A nanobody against an Alicyclobacillus glutaredoxin family protein

The target is a glutaredoxin family protein from Alicyclobacillus: MSSNPRVVVYSSPTCSDCNAGKKFLTEHNIDYVDHDVSQQSEADALKKLTGKSIVPTFVINDKILYGFAASREEIEGLLLKSRS

The starting binder is a nanobody, numbered sequentially along its chain: QVQLQESGGGLEQAGDSLRLSCAASGLTSSDNRFGWFRQAPGKEREFVAYINIRYGSTYYTNSVKGRFTISRDNAKNTVYLQMNSLKPEDTAVYYCARRLAAGAVPYAENYNYWGQGTQVTVSS

Computed backbone of the complex, before any changes:
């Protein structure tokens, strides 16, 4: 059984899908690194990493997933299966 | 009452290694989330590293990845920061901190308890 996965989120505070994703992580006691793309340097870093400006972007271990609602089932599989 | 005491700071040369310790007392079973932050002169306190000791998960700011390792002693009450390949830009006061709630790791305002800090100075 693998250890808890690494979770990184690129987000904006005004993005409702971002906030839903963050709420999901918090409700499941999942720690994550948040990169607030309202700061230009973080927005530039996201573009450099993915070639896109999509929020939320999740990086779970090495897997990049775009959108919380759009990726919810896969995010749950990555984060909740490894903890059961 | 949770108390955190950092130690191990000092003067090092670039390329050297140094291990910081964060001795914690007053912990309960819910005290699983610890971080290291640093503050250079004239700058804001910045996130360095984080550990959740229950799950073993760790996070690092990009500038220290591959050089710094956060860990925990078997004694449970001490969190370490191993700093390898030190650079002058690592010069700062290093603070240990603890938080109760899960969530976004790099934001200092989410940490409830802080140590006094230990100075690390790296000369070229």
């Amino acid at each position: 059984m693998s250890s808890n996965p690494r979770v990184v989120v690129y987000s904006s505070p005004t993005c409702s899908d971002c906030n839903a994703g963050k709420k999901f992580l918090t409700e499941h006691n999942i720690d994550y690194v948040d990169h607030d793309v309202s700061q230009q340097s973080e927005a530039d870093a996201l573009k450099k990493l993915t070639g896109k400006s999509i929020v939320p972007t999740f990086v779970i271990n090495d897997k990049i997933l775009y959108g919380f609602a759009a990726s919810r089932e896969e995010i749950e599989g990555l984060l909740l299966k490894s903890r059961s | 009452q949770v108390q955190l005491q950092e130690s191990g700071g000092g003067l090092e040369q670039a390329g050297d290694s140094l291990r910081l310790s964060c001795a914690a007392s007053g912990l309960t079973s819910s005290d699983n989330r610890f971080g290291w932050f640093r503050q250079a002169p004239g700058k804001e306190r910045e996130f360095v590293a984080y550990i959740n000791i229950r799950y073993g998960s760790t996070y690092y700011t990009n500038s220290v990845k591959g050089r710094f390792t956060i860990s925990r002693d078997n004694a449970k009450n001490t969190v370490y920061l191993q700093m390898n390949s030190l650079k002058p830009e690592d010069t700062a006061v290093y603070y240990c901190a603890r938080r109760l709630a899960a969530g976004a790791v790099p934001y200092a305002e989410n940490y409830n308890y802080w140590g006094q800090g230990t100075q690390v100075t790296v000369s070229s």

All structures and changes in binding described here are computational predictions, unconfirmed by measurement.

The first design carries T58I+A102L. The binder's T58, in CDR2, hydrogen-bonds to target R6 through both backbone and side chain, while A102, in CDR3, rests against target N29. According to the structural model, the pair decreases binding, and the starting sequence stays. No reliable arrangement of the complex emerges. Losing the threonine hydroxyl or crowding position 102 could each be responsible.

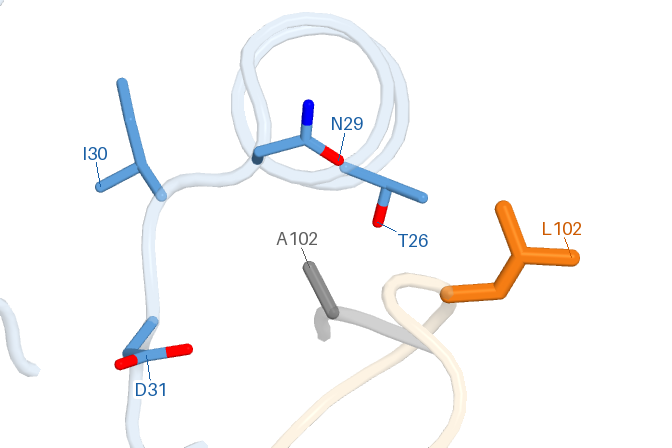
A102L near target T26, N29, I30 and D31, with the old side chain in gray, the new one in orange and the target's residues in blue. Only one of the repeated predictions is pictured each time, with dashes for its possible hydrogen bonds; the text counts only contacts that most of the models share.

Next comes S57L, at a CDR2 serine that only grazes target N4. With this replacement, the binder is predicted to bind more tightly, making it the best design so far. Leucine packs against target R6. Although arginine ends in a charge, its long hydrocarbon stem offers a surface that leucine can plausibly cover and serine is too short to reach.

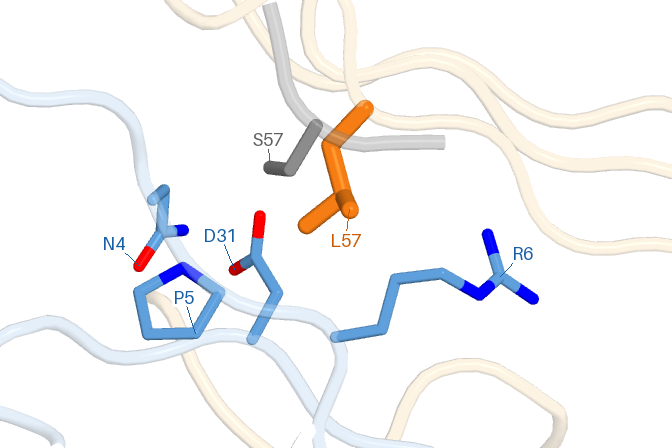
S57L with target N4, P5, R6 and D31.

G103P+A104R alters neighboring residues in CDR3. The binder's G103 makes a backbone-to-backbone hydrogen bond with target Y32, and A104 lies against that same tyrosine. The binder is now expected to bind far less readily, and both replacements are dropped. The model finds no convincing placement for it. Proline lacks an amide hydrogen and restricts the backbone, while arginine needs much more room than alanine, so either could disturb the loop.

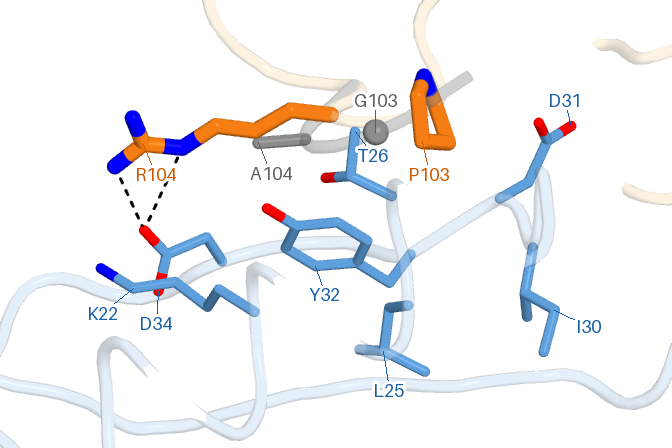
G103P+A104R near target I30, D31, Y32 and D34.

A104F changes only the alanine that touches target Y32. In the prediction, this design falls far short of the best design so far and is set aside. Again the binding geometry is uncertain. Pairing aromatic rings can be favorable, but only where there is space. Together with the arginine result, this suggests that position 104 has little room for a large side chain.

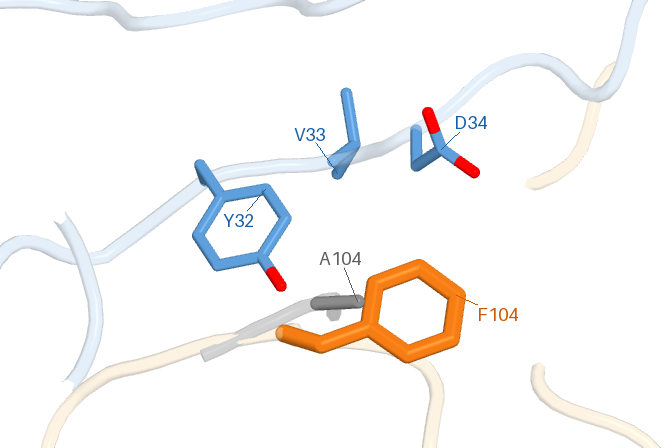
A104F beside target Y32, V33 and D34.

Y55L+Y59F replaces two CDR2 tyrosines. Y55 sits against target N4, while Y59 lies on target R6 and V33 and hydrogen-bonds to the backbone of target V7. Modelled engagement of the target strengthens, and both replacements are kept. L55 still touches N4. F59 gives up the hydrogen bond but packs on target R6, D31 and V33, and the binder's G103 gains a backbone bond with target I30. Nonpolar packing may matter more here than the hydroxyl did, though the replacements' separate effects are unknown.

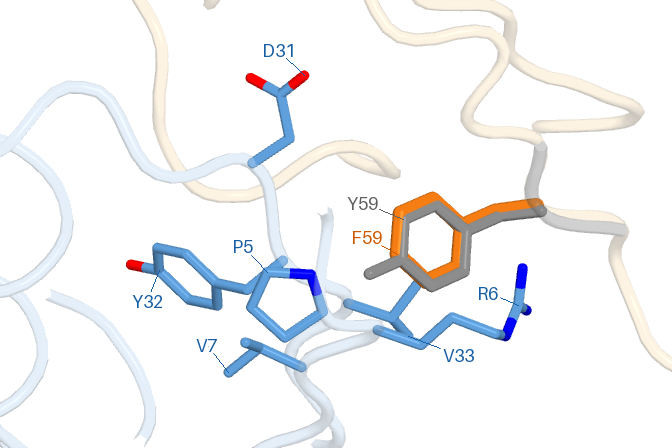
Y59F among target R6, V7, D31 and V33.

Y50F removes the hydroxyl from a CDR2 tyrosine that both presses against target D31 and hydrogen-bonds to it. The variant shows better predicted binding and becomes the best design so far. The ring stays on D31, and the binder's R33 now packs there too. A hydrogen bond has to repay the cost of stripping water from its partners, and this one may not have done so. Its removal may also let R33 settle closer.

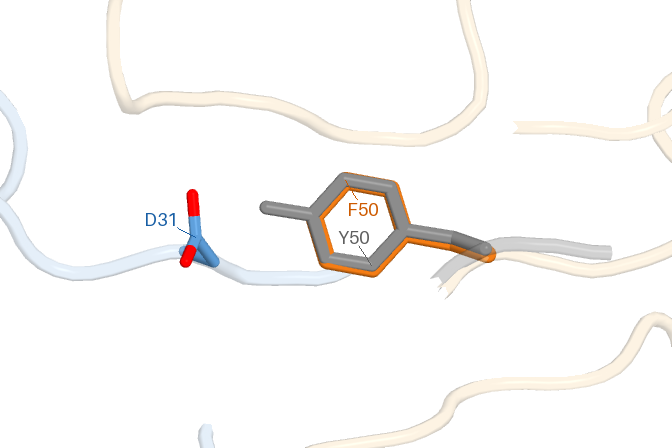
Y50F next to target D31.

R99K+P106T returns to CDR3, where R99 has no lasting contact with the target and P106 only brushes target Y32, V33 and D34. The model indicates that the pair increases binding, so both are carried forward. K99 remains out of contact, whereas T106 packs on V33 and hydrogen-bonds to the backbone of D34. Threonine offers hydrogen-bond donors that proline lacks, which could suit this target strand, but an indirect contribution from K99 cannot be excluded.

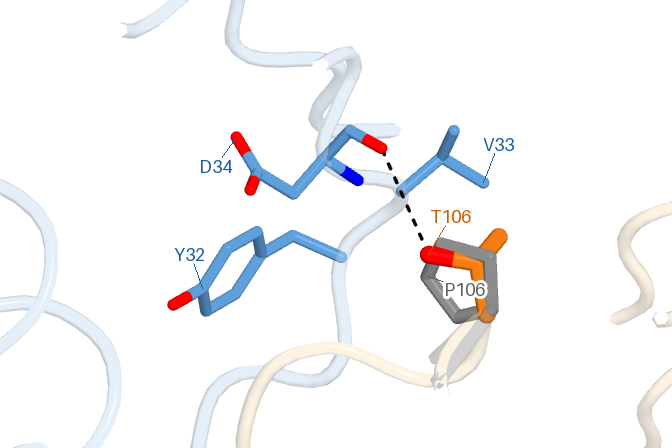
P106T alongside target Y32, V33 and D34.

In G103K+Y107H, the binder's glycine starts with backbone bonds to target I30 and Y32. Its tyrosine lies against target D34, hydrogen-bonding to both side chain and backbone. The binder is predicted to hold on about as tightly as before, and neither replacement is adopted. K103 loses the backbone bonds, and H107 keeps the packing and side-chain bond but not the backbone one. Meanwhile, K99 forms a salt bridge with target D31, and the backbones of A102 and A104 bond to target T26 and Y32, respectively. These gains may offset the losses.

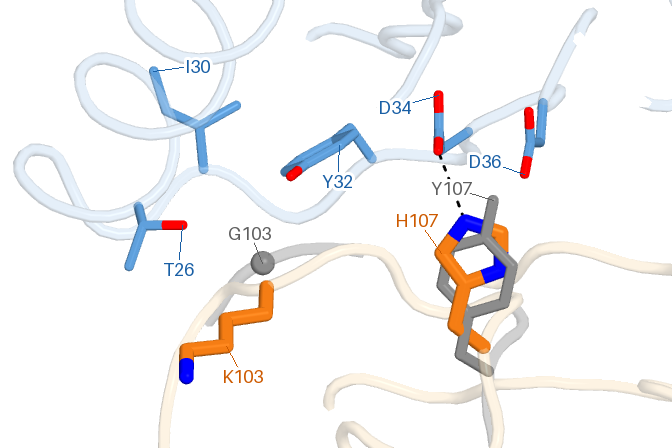
G103K+Y107H with target T26, I30, Y32 and D34.

L57R+V105Y involves both loops. The binder's L57 covers target R6, while V105 packs on target D31 and Y32 and pairs its backbone with that of Y32. Computed binding drops sharply, and the design is discarded. No dependable bound structure is found. Arginine at 57 could be repelled by R6, and tyrosine at 105 could push the paired backbones apart. Either would be a reasonable explanation.

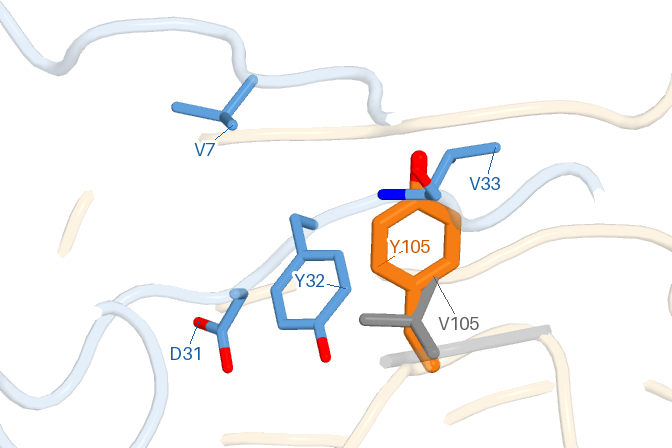
V105Y, laid onto the earlier design's pose, near target V7, D31, Y32 and V33.

F50Y+K99R restores two original residues, replacing the phenylalanine on target D31 and a lysine with no steady target contact. This design is predicted to underperform the best design so far, so F50 and K99 remain. Y50 regains its hydrogen bond to D31, but R33 stops packing there and T106 loses its bond to the backbone of target D34. R99 stays out of contact. The result agrees with the earlier preference for phenylalanine, although this pair does not isolate it.

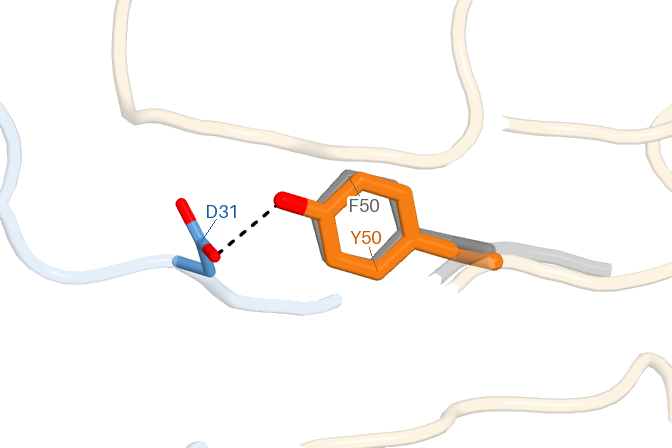
F50Y beside target D31.

A102S adds a hydroxyl to the CDR3 alanine that touches target N29. Modelled engagement is essentially unchanged, and the replacement is not taken up. S102 rests on target T26 instead. The binder's R33 gains a bond to the backbone of N29, L57 reaches target D31 and A104 reaches target D34, while G103 loses its backbone bonds with target I30 and Y32. The loop seems to exchange one set of contacts for another of similar worth.

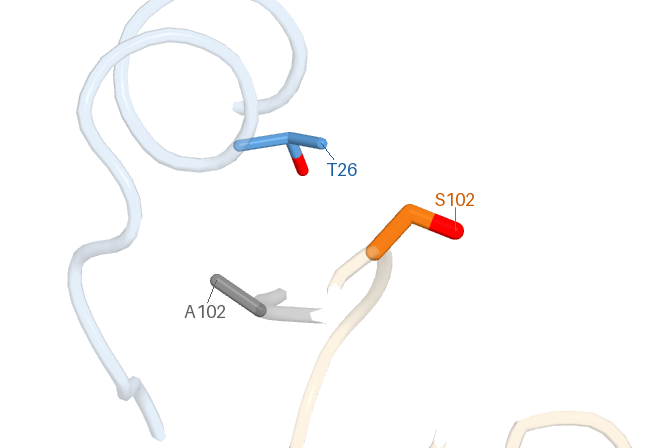
A102S near target T26, with the old binder laid onto the new pose.

L57Y+Y107H replaces the leucine on target R6 and the tyrosine bonded to target D34. The variant shows much poorer predicted binding and is not kept. Y57 leaves R6 and only skims target N4, P5 and D31, while H107 again holds the D34 side chain without the backbone bond. Since H107 was tolerated alongside K103, suspicion falls on Y57, whose rigid ring may fit less well than leucine. However, K103 might have masked a cost of H107.

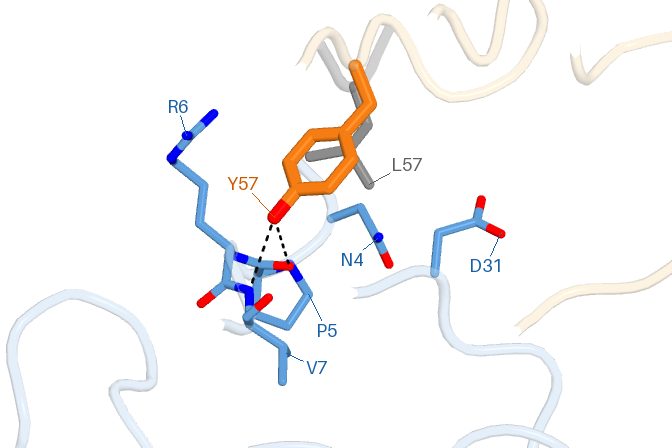
L57Y near target N4, P5, R6 and D31.

F50S+G56F changes the CDR2 ring that lies on target D31 and a glycine with no regular target contact. According to the model, the pair greatly decreases binding, and both are rejected. Neither new residue makes steady contact, and V105 stops packing on target Y32, although G103 gains a backbone bond to D31. Serine probably leaves a gap where the ring was, and replacing the flexible glycine may also strain CDR2.

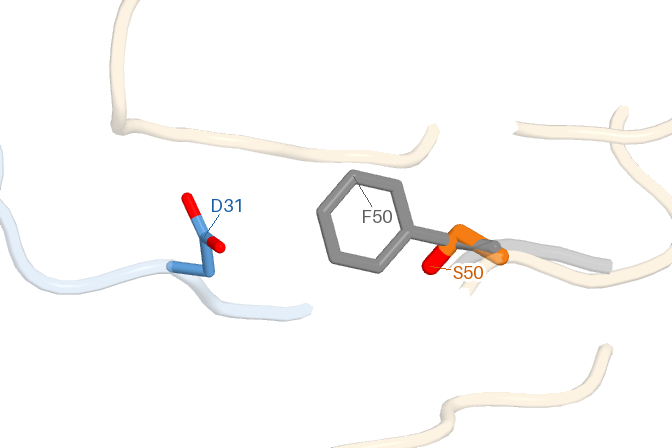
F50S with target D31.

F50D puts an acid in place of the same ring on target D31. The binder is expected to bind less tightly, so phenylalanine stays. D50 brings its negative charge close to that of D31, and repulsion is a likely cost. The binder's K99 forms a salt bridge with D31, but V105 loses its packing on target Y32 and Y107 its bond to the backbone of target D34.

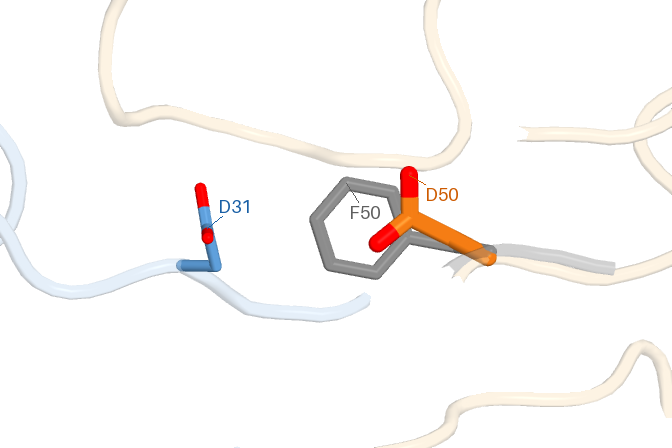
F50D close to target D31.

F50M offers a flexible, nonpolar side chain in place of the phenylalanine against target D31. The binder is predicted to bind less readily, and F50 is again retained. Methionine still packs on D31, but the surrounding contacts shift: among other changes, L55 loses a backbone bond to target N4 and Y107 its bond to the backbone of target D34. Across the residues tried at 50, the predictions suggest a preference for a flat, rigid ring without a polar tip.

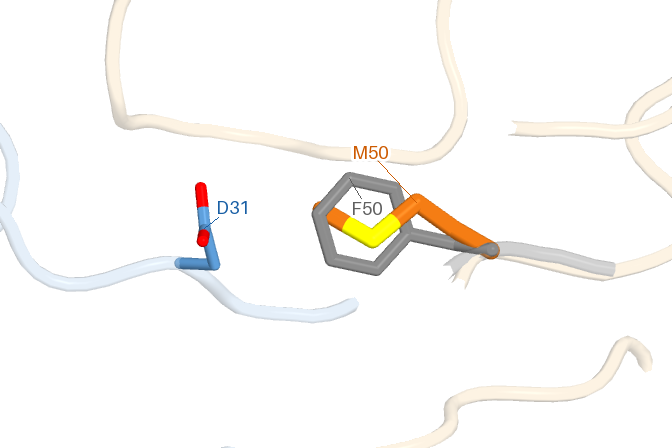
F50M against target D31.

A102S+A104S replaces the CDR3 alanines that touch target N29 and Y32, respectively. In the prediction, this design outperforms the best design so far, and both serines are kept. S102 again rests on target T26, with R33 bonding to the N29 backbone and G103 losing its backbone bonds. S104 packs on target D34 and hydrogen-bonds to its backbone. Because A102S alone made little difference, the gain points to A104S, at least in the presence of S102. Serine apparently adds a bond without the bulk of phenylalanine or arginine.

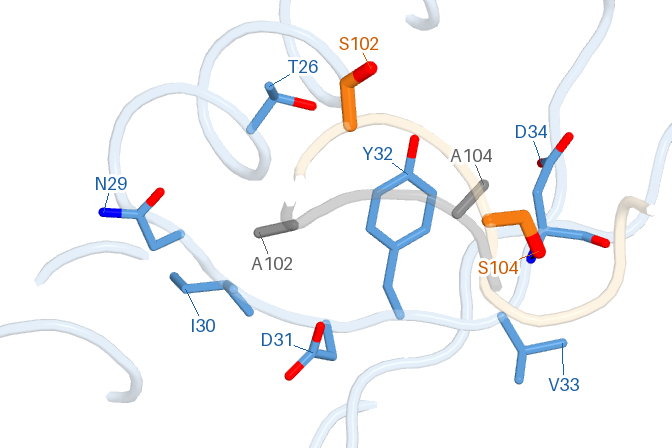
A102S+A104S with target T26, N29, Y32 and D34.

This design is the best overall, carrying Y50F+Y55L+S57L+Y59F+R99K+A102S+A104S+P106T. Its interface is modelled with confidence, and it is predicted to bind far better than the starting nanobody.

Its sequence is: QVQLQESGGGLEQAGDSLRLSCAASGLTSSDNRFGWFRQAPGKEREFVAFINIRLGLTFYTNSVKGRFTISRDNAKNTVYLQMNSLKPEDTAVYYCARKLASGSVTYAENYNYWGQGTQVTVSS

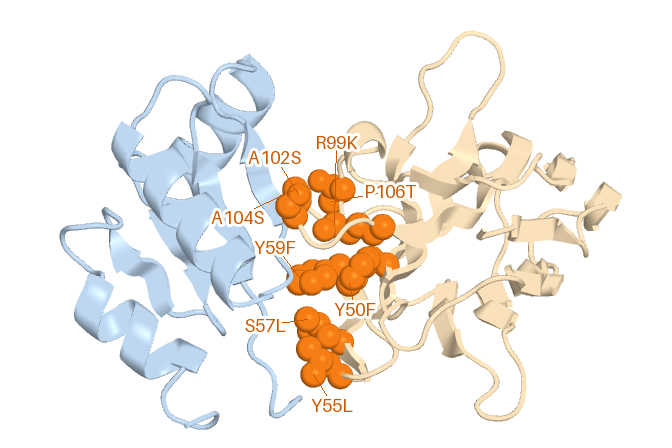
The whole final complex, with the target in pale blue, the binder in pale orange and side chains that differ from the start as orange spheres.

The predictions favor a binder that surrounds target D31 and follows the adjoining strand through D34. Around D31, they favor a salt bridge from the binder's R33, a hydrogen bond from N52 and nonpolar packing from F50, L57 and F59. F59 also covers target R6 and V33, while T58 bonds to R6 through its backbone and L55 meets target N4. In CDR3, they favor compact side chains: S102 against target T26, S104 bonded to the D34 backbone, V105 paired with target Y32 and T106 on V33. Y107 follows these, packing on D34 and hydrogen-bonding to it.

The clearest things to avoid in these models are a large side chain at binder position 104 and an acid, a tyrosine hydroxyl or methionine at 50. Serine at 50, phenylalanine at 56, arginine or tyrosine at 57, isoleucine at 58, leucine at 102, proline at 103 and tyrosine at 105 also deserve caution, though each lowered predicted binding only as part of a pair.